User: The target is the ribosome-associated translation inhibitor RaiA from Bacteroidota.

Target sequence: MRIIIETPDFKASPSLKTFIESKVAKLEKLHKGIISAEITLEIDVKKTKEVIRCTLILNIPGKDEYVKASSSIFEDAILKAVEAAQRRLRIRKTQTLLDRKKGVKVKSR

Starting minibinder: MSPIKLRMLRRIAESKYADDARGVILRIIRKEMSKEERIKFLKWLLNVLERKIREEKDEMLRKEYEEYKKEVEEELAKQ

Predicted structure:
């Protein structure tokens, strides 16, 4: 899985990049087919609360996953976005299992 | 600068990865603070960074704080 970090308004430090990579790499355990993860960190200078936005796009064959999270600090915005992506991947995994079972036609619920 | 926005800047500056926002913070204080406010903010920020440098055990992050402190000292000298 390729990890792409975008920081249009600043230069991300090695420490921040390492933190992002470590948290995002966990998503591959939930879905092996992820081609790339693109993280965008932005600081919205017009806001006074939750000024940091983390956008995370997972490029997956069939359908990409897209999540956003905001917080007052970088690490929290990143963790919230990763947690949202984990929820999306778990739902996706459940849906895949249900689709495979449709081919068997389970009549009981 | 409004008290709410100042609190926001201080919260960012006190966070672990604050040095990544340094360019944005410096741009905001140059644009939106008076000279007196900037001097006060930069002196406060130096104290925060000195504490972080003293307390941080991760050598890579401590070096990042030291670099940020140097930039803050240079900015204060420009006032």

All structures and binding changes here are computed predictions, not experimental observations.

Identify the impact of I28L+E64Y on this binder's predicted binding strength.

Advisor: Predicted binding falls sharply. In the starting design, our reference, binder I28 rests against target V45, and binder E64 hydrogen-bonds to target S13 and S15, including the S15 backbone. The mutant cannot be placed confidently. A bulky tyrosine probably cannot reproduce the carboxylate's bonds, though I28L may share the blame.

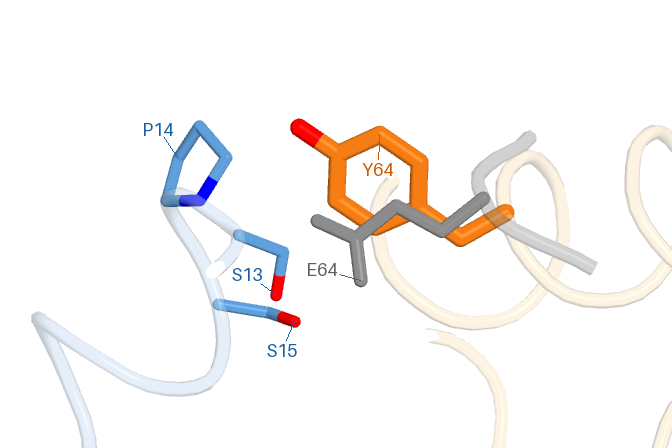
E64Y beside target S13, P14 and S15, with the old side chain gray, the new one orange and target residues blue. In every panel, a dashed line is a polar contact in that particular model; the text counts only contacts that most of the models share.

User: Can you tell me whether D20Y+E64L improves or worsens binding?

Advisor: It greatly worsens predicted binding. Binder D20 nestles among target F10, A12, S13, L16 and F74, hydrogen-bonding to S13. No reliable pose emerges for the mutant. Tyrosine may crowd that site, and leucine cannot make binder E64's side-chain hydrogen bonds, so either edit could be responsible.

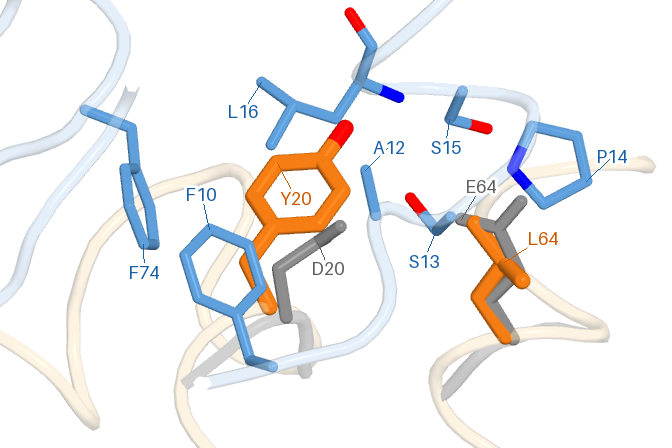
D20Y+E64L overlaid on the reference pose, near target F10, S13, S15 and F74.

User: Does M60E impair binding?

Advisor: No, predicted binding is left about intact. Binder M60, on helix 4, lies against target P14 and S15, whereas glutamate only grazes them. That packing apparently contributes little. The reference keeps M60.

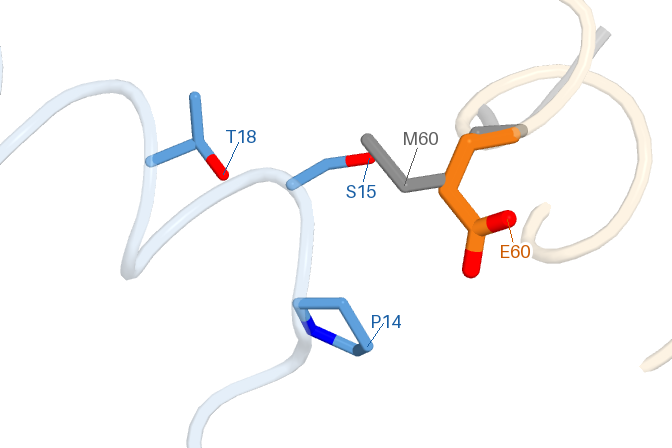
M60E near target P14, S15 and T18.

User: Might K16F make this a weaker binder?

Advisor: Yes, a much weaker one in the model. Binder K16 sits in a loop and only brushes target E75, yet the mutant has no dependable pose. So light a contact does not explain the loss. Perhaps the loop needs a polar residue here, or the positive charge complements E75.

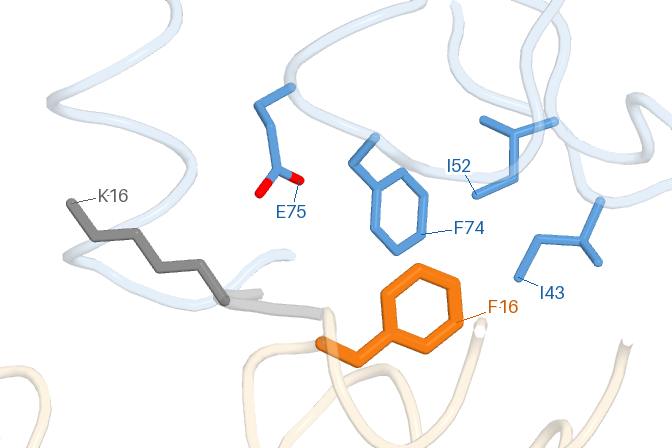
K16F overlaid on the reference pose, with target I43, I52, F74 and E75.

User: If V24I+L61F were adopted, would it be worth keeping?

Advisor: No, computed binding declines steeply. Binder V24 meets target I43, while binder L61 is at the fringe of target S15. Both replacements are larger, and the mutant's placement is uncertain. Crowding at the interface or within the binder is plausible, but neither edit is isolated.

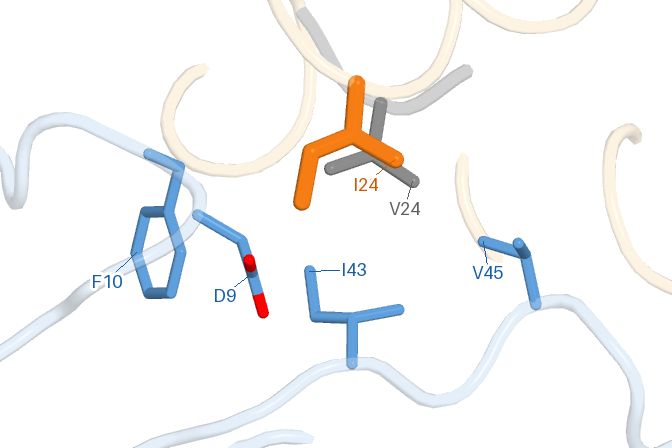
V24I among target D9, F10, I43 and V45.

User: What impact does A21G+E64I have on binding strength?

Advisor: Predicted strength drops a long way. Binder A21 sets its methyl group against target F74. Glycine removes that group and tends to loosen helices, while isoleucine at binder position 64 offers no polar group to the target serines. Either could explain why the model finds no convincing pose.

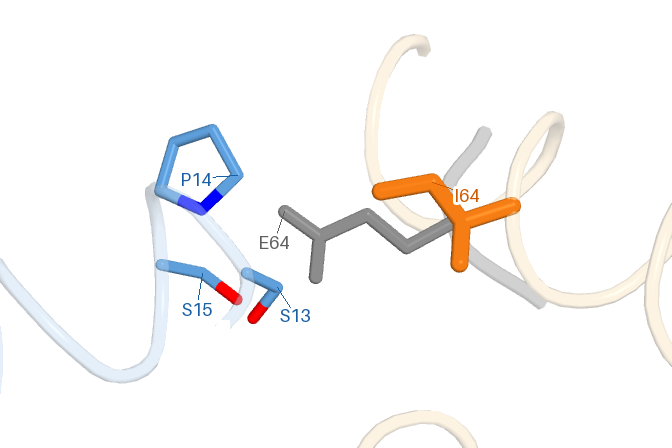
E64I beside target S13, P14 and S15.

User: Does S15R+E64N improve or worsen binding?

Advisor: It worsens modelled binding considerably, leaving no trustworthy pose. The binder's own S15 touches target I73, where arginine may be too large. Asparagine at binder position 64 can hydrogen-bond, but is shorter than glutamate and uncharged. Every E64 replacement so far fares badly, though always alongside another edit.

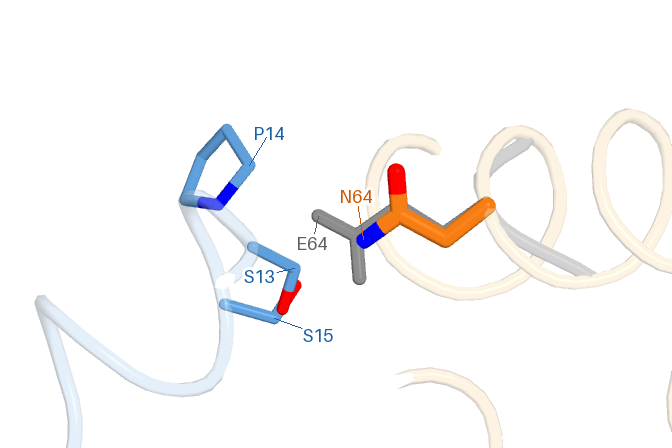
E64N overlaid on the reference pose, near target S13, P14 and S15.

User: Does M8L+K16F impair binding?

Advisor: Yes, predicted binding is severely impaired. Binder M8, on helix 1, leans on target T48 and V51, and the mutant's contacts cannot be read reliably. Since K16F alone causes a large loss, this says little about leucine at position 8.

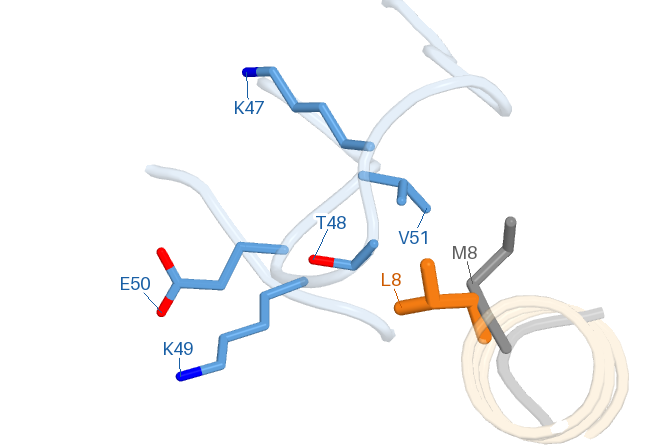
M8L beside the target stretch from K47 to V51.

User: I wonder whether R11E+K16L makes the binder weaker.

Advisor: Yes, it is predicted to be far weaker, with no settled pose. Binder R11 lies against target S72, and binder K16 is near target E75. The edits reverse one positive charge and remove another, which may suit this acidic neighbor poorly. A hydrophobic residue at position 16 again accompanies a loss, but R11E could contribute.

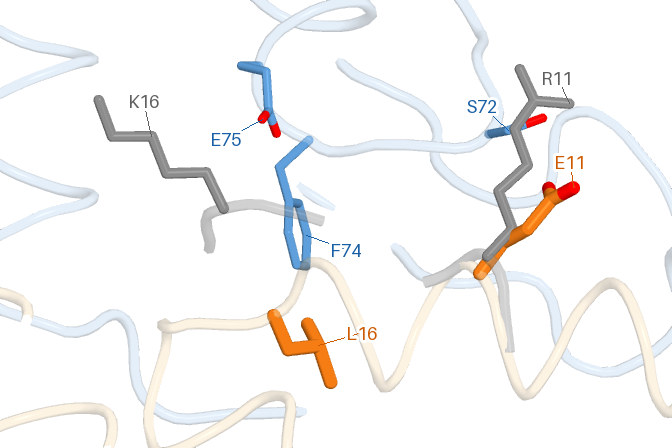
R11E+K16L overlaid on the reference pose, with target S72, F74 and E75.

User: Would Y17W be worth keeping?

Advisor: No, expected binding declines. Binder Y17 reaches from its loop to target S15, L16, F19 and E75. Tryptophan is also aromatic, yet the mutant cannot be positioned with confidence. The site seems to fit tyrosine's particular size and shape.

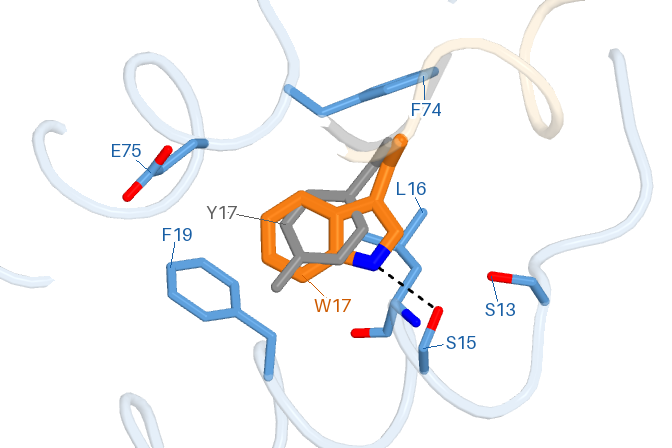
Y17W among target S15, L16, F19 and E75.

User: Identify the impact of L61Q on binding strength.

Advisor: Computed binding strength decreases. Binder L61 hardly reaches target S15, so its direct contact does not explain the mutant's uncertain pose. Leucine may instead help seat helix 4 within the binder, a role that glutamine, or the bulkier phenylalanine tried earlier, could fill poorly.

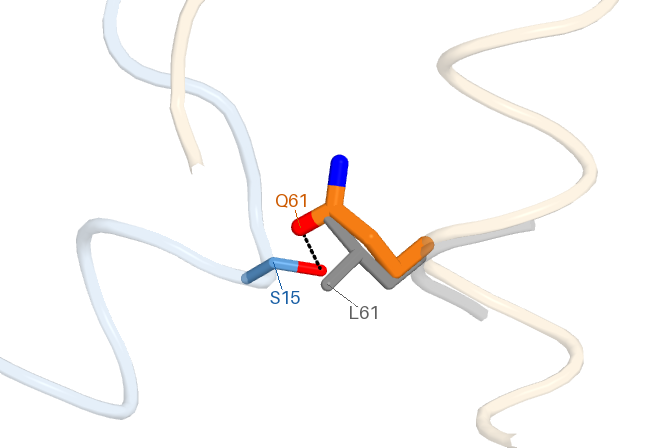
L61Q near target S15.

User: Is binding better or worse with K57E+M60E?

Advisor: Worse, by prediction, and no clear pose emerges. Binder K57 is a loop residue with no lasting target contact. M60E alone is about neutral despite loosening contact with target P14 and S15, which points to K57E or the combination. Added negative charge in an already acidic stretch of the binder may be unfavorable.

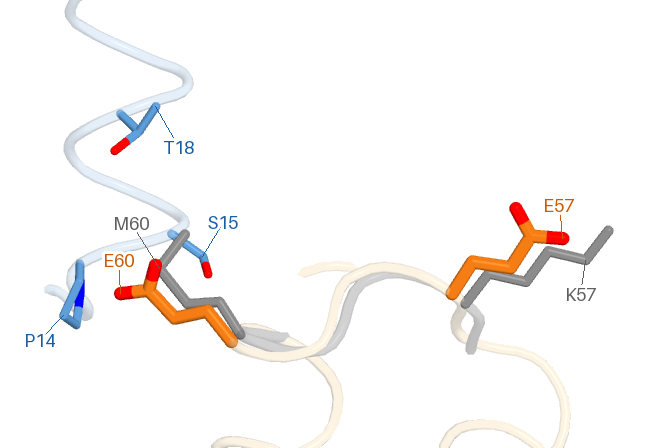
K57E+M60E with target P14, S15 and T18.

User: Does D20S impair binding?

Advisor: No, it greatly improves predicted binding. Binder S20 keeps the hydrogen bonds to target S13, including its backbone, and still touches target F10 and F74. It gives up aspartate's packing against target A12, S13 and L16. A small, neutral hydroxyl probably supplies the bonds without the cost of burying a charge beside aromatic rings. This mutant becomes the reference.

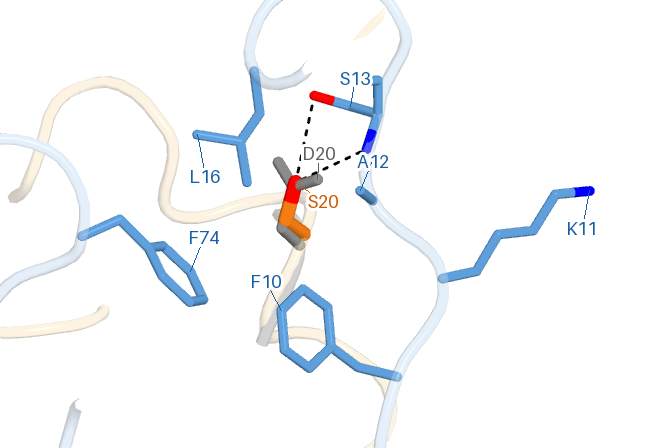
D20S among target F10, A12, S13, L16 and F74.

User: Would M8K make this a weaker binder?

Advisor: Yes, weaker in the prediction. Binder K8 retains methionine's contacts with target T48 and V51 and adds hydrogen bonds to the backbone of target K47 and T48. Binder I12 gains contact with target V51, but binder K5 trades its hydrogen bond to the target V45 backbone for simple packing. That loss, or a positive charge beside this lysine-rich target loop, may outweigh the gains.

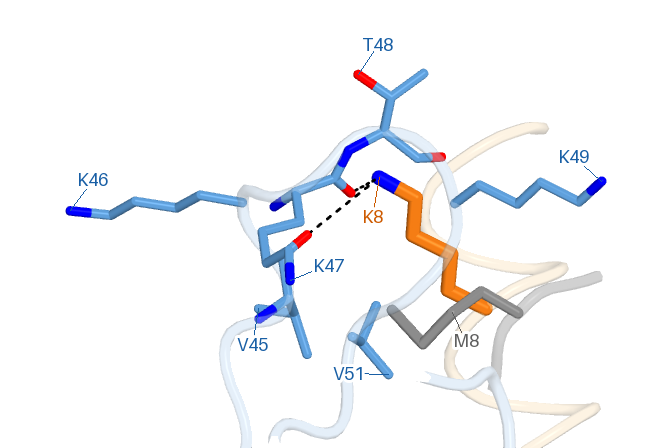
M8K beside target V45, K47, T48, K49 and V51.

User: Would R10K+G23D be worth adopting?

Advisor: Not especially; predicted binding barely changes. Binder positions 10 and 23, on helices 1 and 2, make no sustained target contact before or after, which fits a neutral result. Neither edit is carried forward.

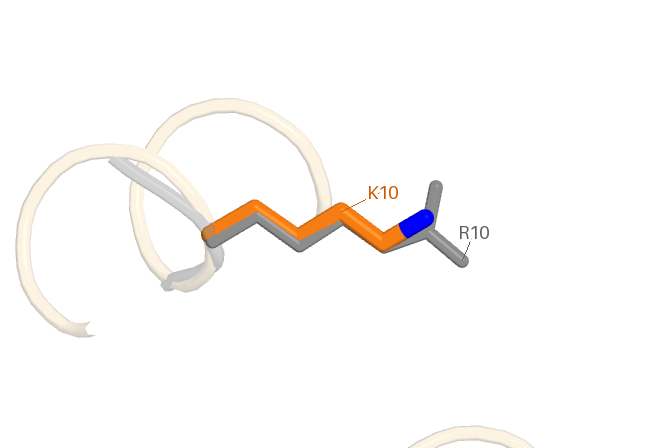
R10K, with no target residue close enough to be drawn.

User: How does M8Y+K16R affect binding strength?

Advisor: Modelled strength is essentially unaffected. Binder Y8 keeps target V51, leaves T48, and reaches S72, hydrogen-bonding to its backbone. Binder R16 preserves the backbone hydrogen bond to target E75 that K16 makes in this reference. Position 8 seems to accept a larger uncharged residue, and position 16 another positive one, though opposing effects could cancel. The reference is unchanged.

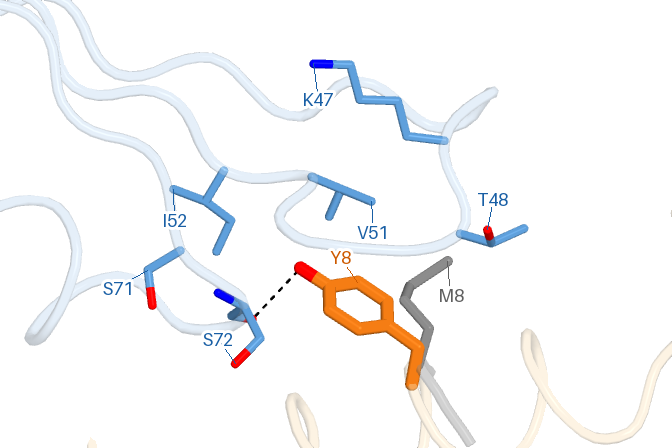
M8Y near target T48, V51, I52 and S72.

User: Can you tell me whether I12L+L26F improves or worsens binding?

Advisor: It improves predicted binding. Binder I12 only skims target V51 and S72, whereas L12 settles against target I52, a hydrophobic strand residue. Leucine branches farther from the backbone, which may give it the necessary reach. Binder position 26 has no regular target contact either way. I12L is the more obvious explanation, but F26 could help by stabilizing the binder. Both edits join the reference.

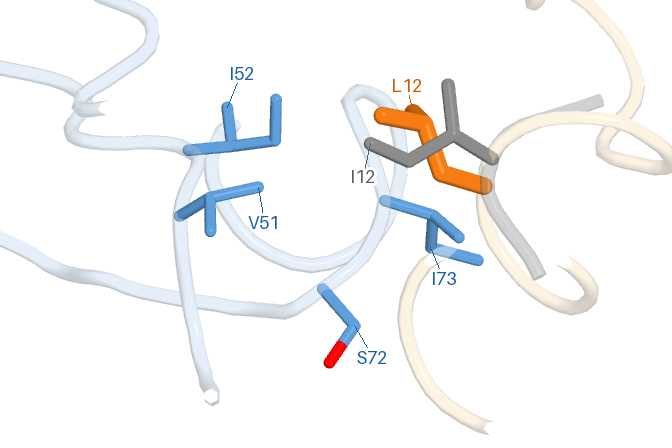
I12L among target V51, I52, S72 and I73.

User: Does M8K+K40A impair binding?

Advisor: Yes, computed binding is impaired. Binder K8 hydrogen-bonds to the backbone of target T48 and K49 and lies against both, but loses methionine's contact with V51. Binder I4 also loses target K49, and binder K5 loses target T48. Binder position 40, on helix 3, stays off the interface. Because M8K alone also hurts, it is the likelier cause, again disturbing neighboring contacts despite its new hydrogen bonds.

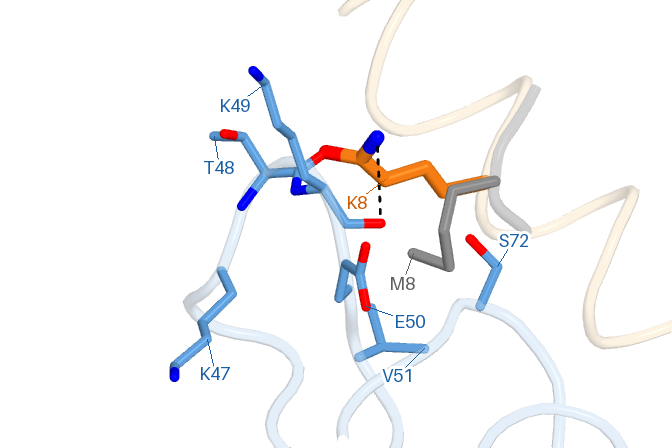
M8K with target T48, K49, V51 and S72.

User: Might Y17P make the binder weaker?

Advisor: Yes, it is predicted to be much weaker, with no credible pose. Proline removes the ring that meets target S15, L16, F19 and E75, and it constrains the binder's loop backbone. Together with Y17W, this suggests a close fit for tyrosine.

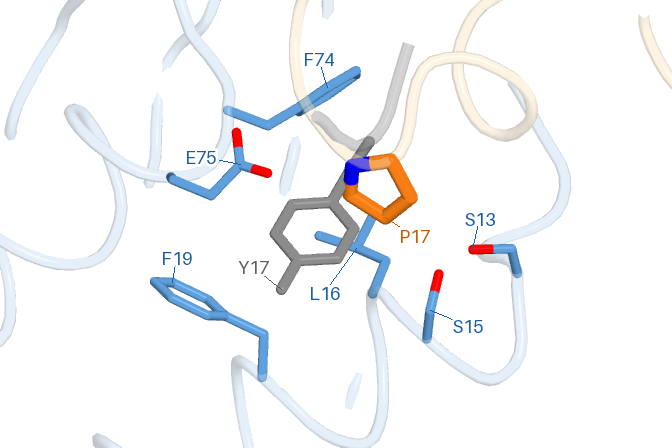
Y17P near target S15, L16, F19 and E75.

User: Which design is best overall?

Advisor: The one carrying I12L+D20S+L26F. It is predicted to bind far better than the start, with a confidently modelled interface.

Its sequence is: MSPIKLRMLRRLAESKYADSARGVIFRIIRKEMSKEERIKFLKWLLNVLERKIREEKDEMLRKEYEEYKKEVEEELAKQ

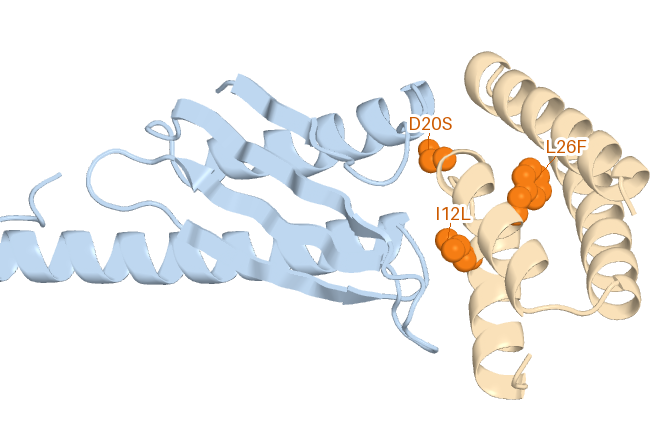
The final complex, with the target pale blue, the binder pale orange and side chains that differ from the start as orange spheres.

User: What does this target want from a binder?

Advisor: The predictions favor a small, neutral hydrogen-bonding residue at binder position 20, facing target S13 beside F10 and F74. Serine there gives the clearest gain. They also favor tyrosine at 17 against target L16 and F19, and lysine or arginine at 16 near target E75. Glutamate at 64, bonding to target S13 and S15, looks worth preserving, although it is never changed alone.

Along helix 1, the models favor uncharged methionine or tyrosine at 8 against target V51, and leucine at 12 reaching target I52, a gain seen only together with F26. Binder I4 and K5 engage the target loop spanning V45 to K49, while binder R11 and S15 meet target I73. On helix 2, nonpolar A21, V24 and I28 cover target F74, I43 and V45, respectively, though their individual importance is untested. Binder positions 10, 23 and 60 appear more tolerant.

The predictions disfavor lysine at 8, hydrophobic residues at 16, tryptophan or proline at 17, and a charge or probably a bulky ring at 20. They also caution against L61Q and K57E+M60E, since even residues with little target contact can matter.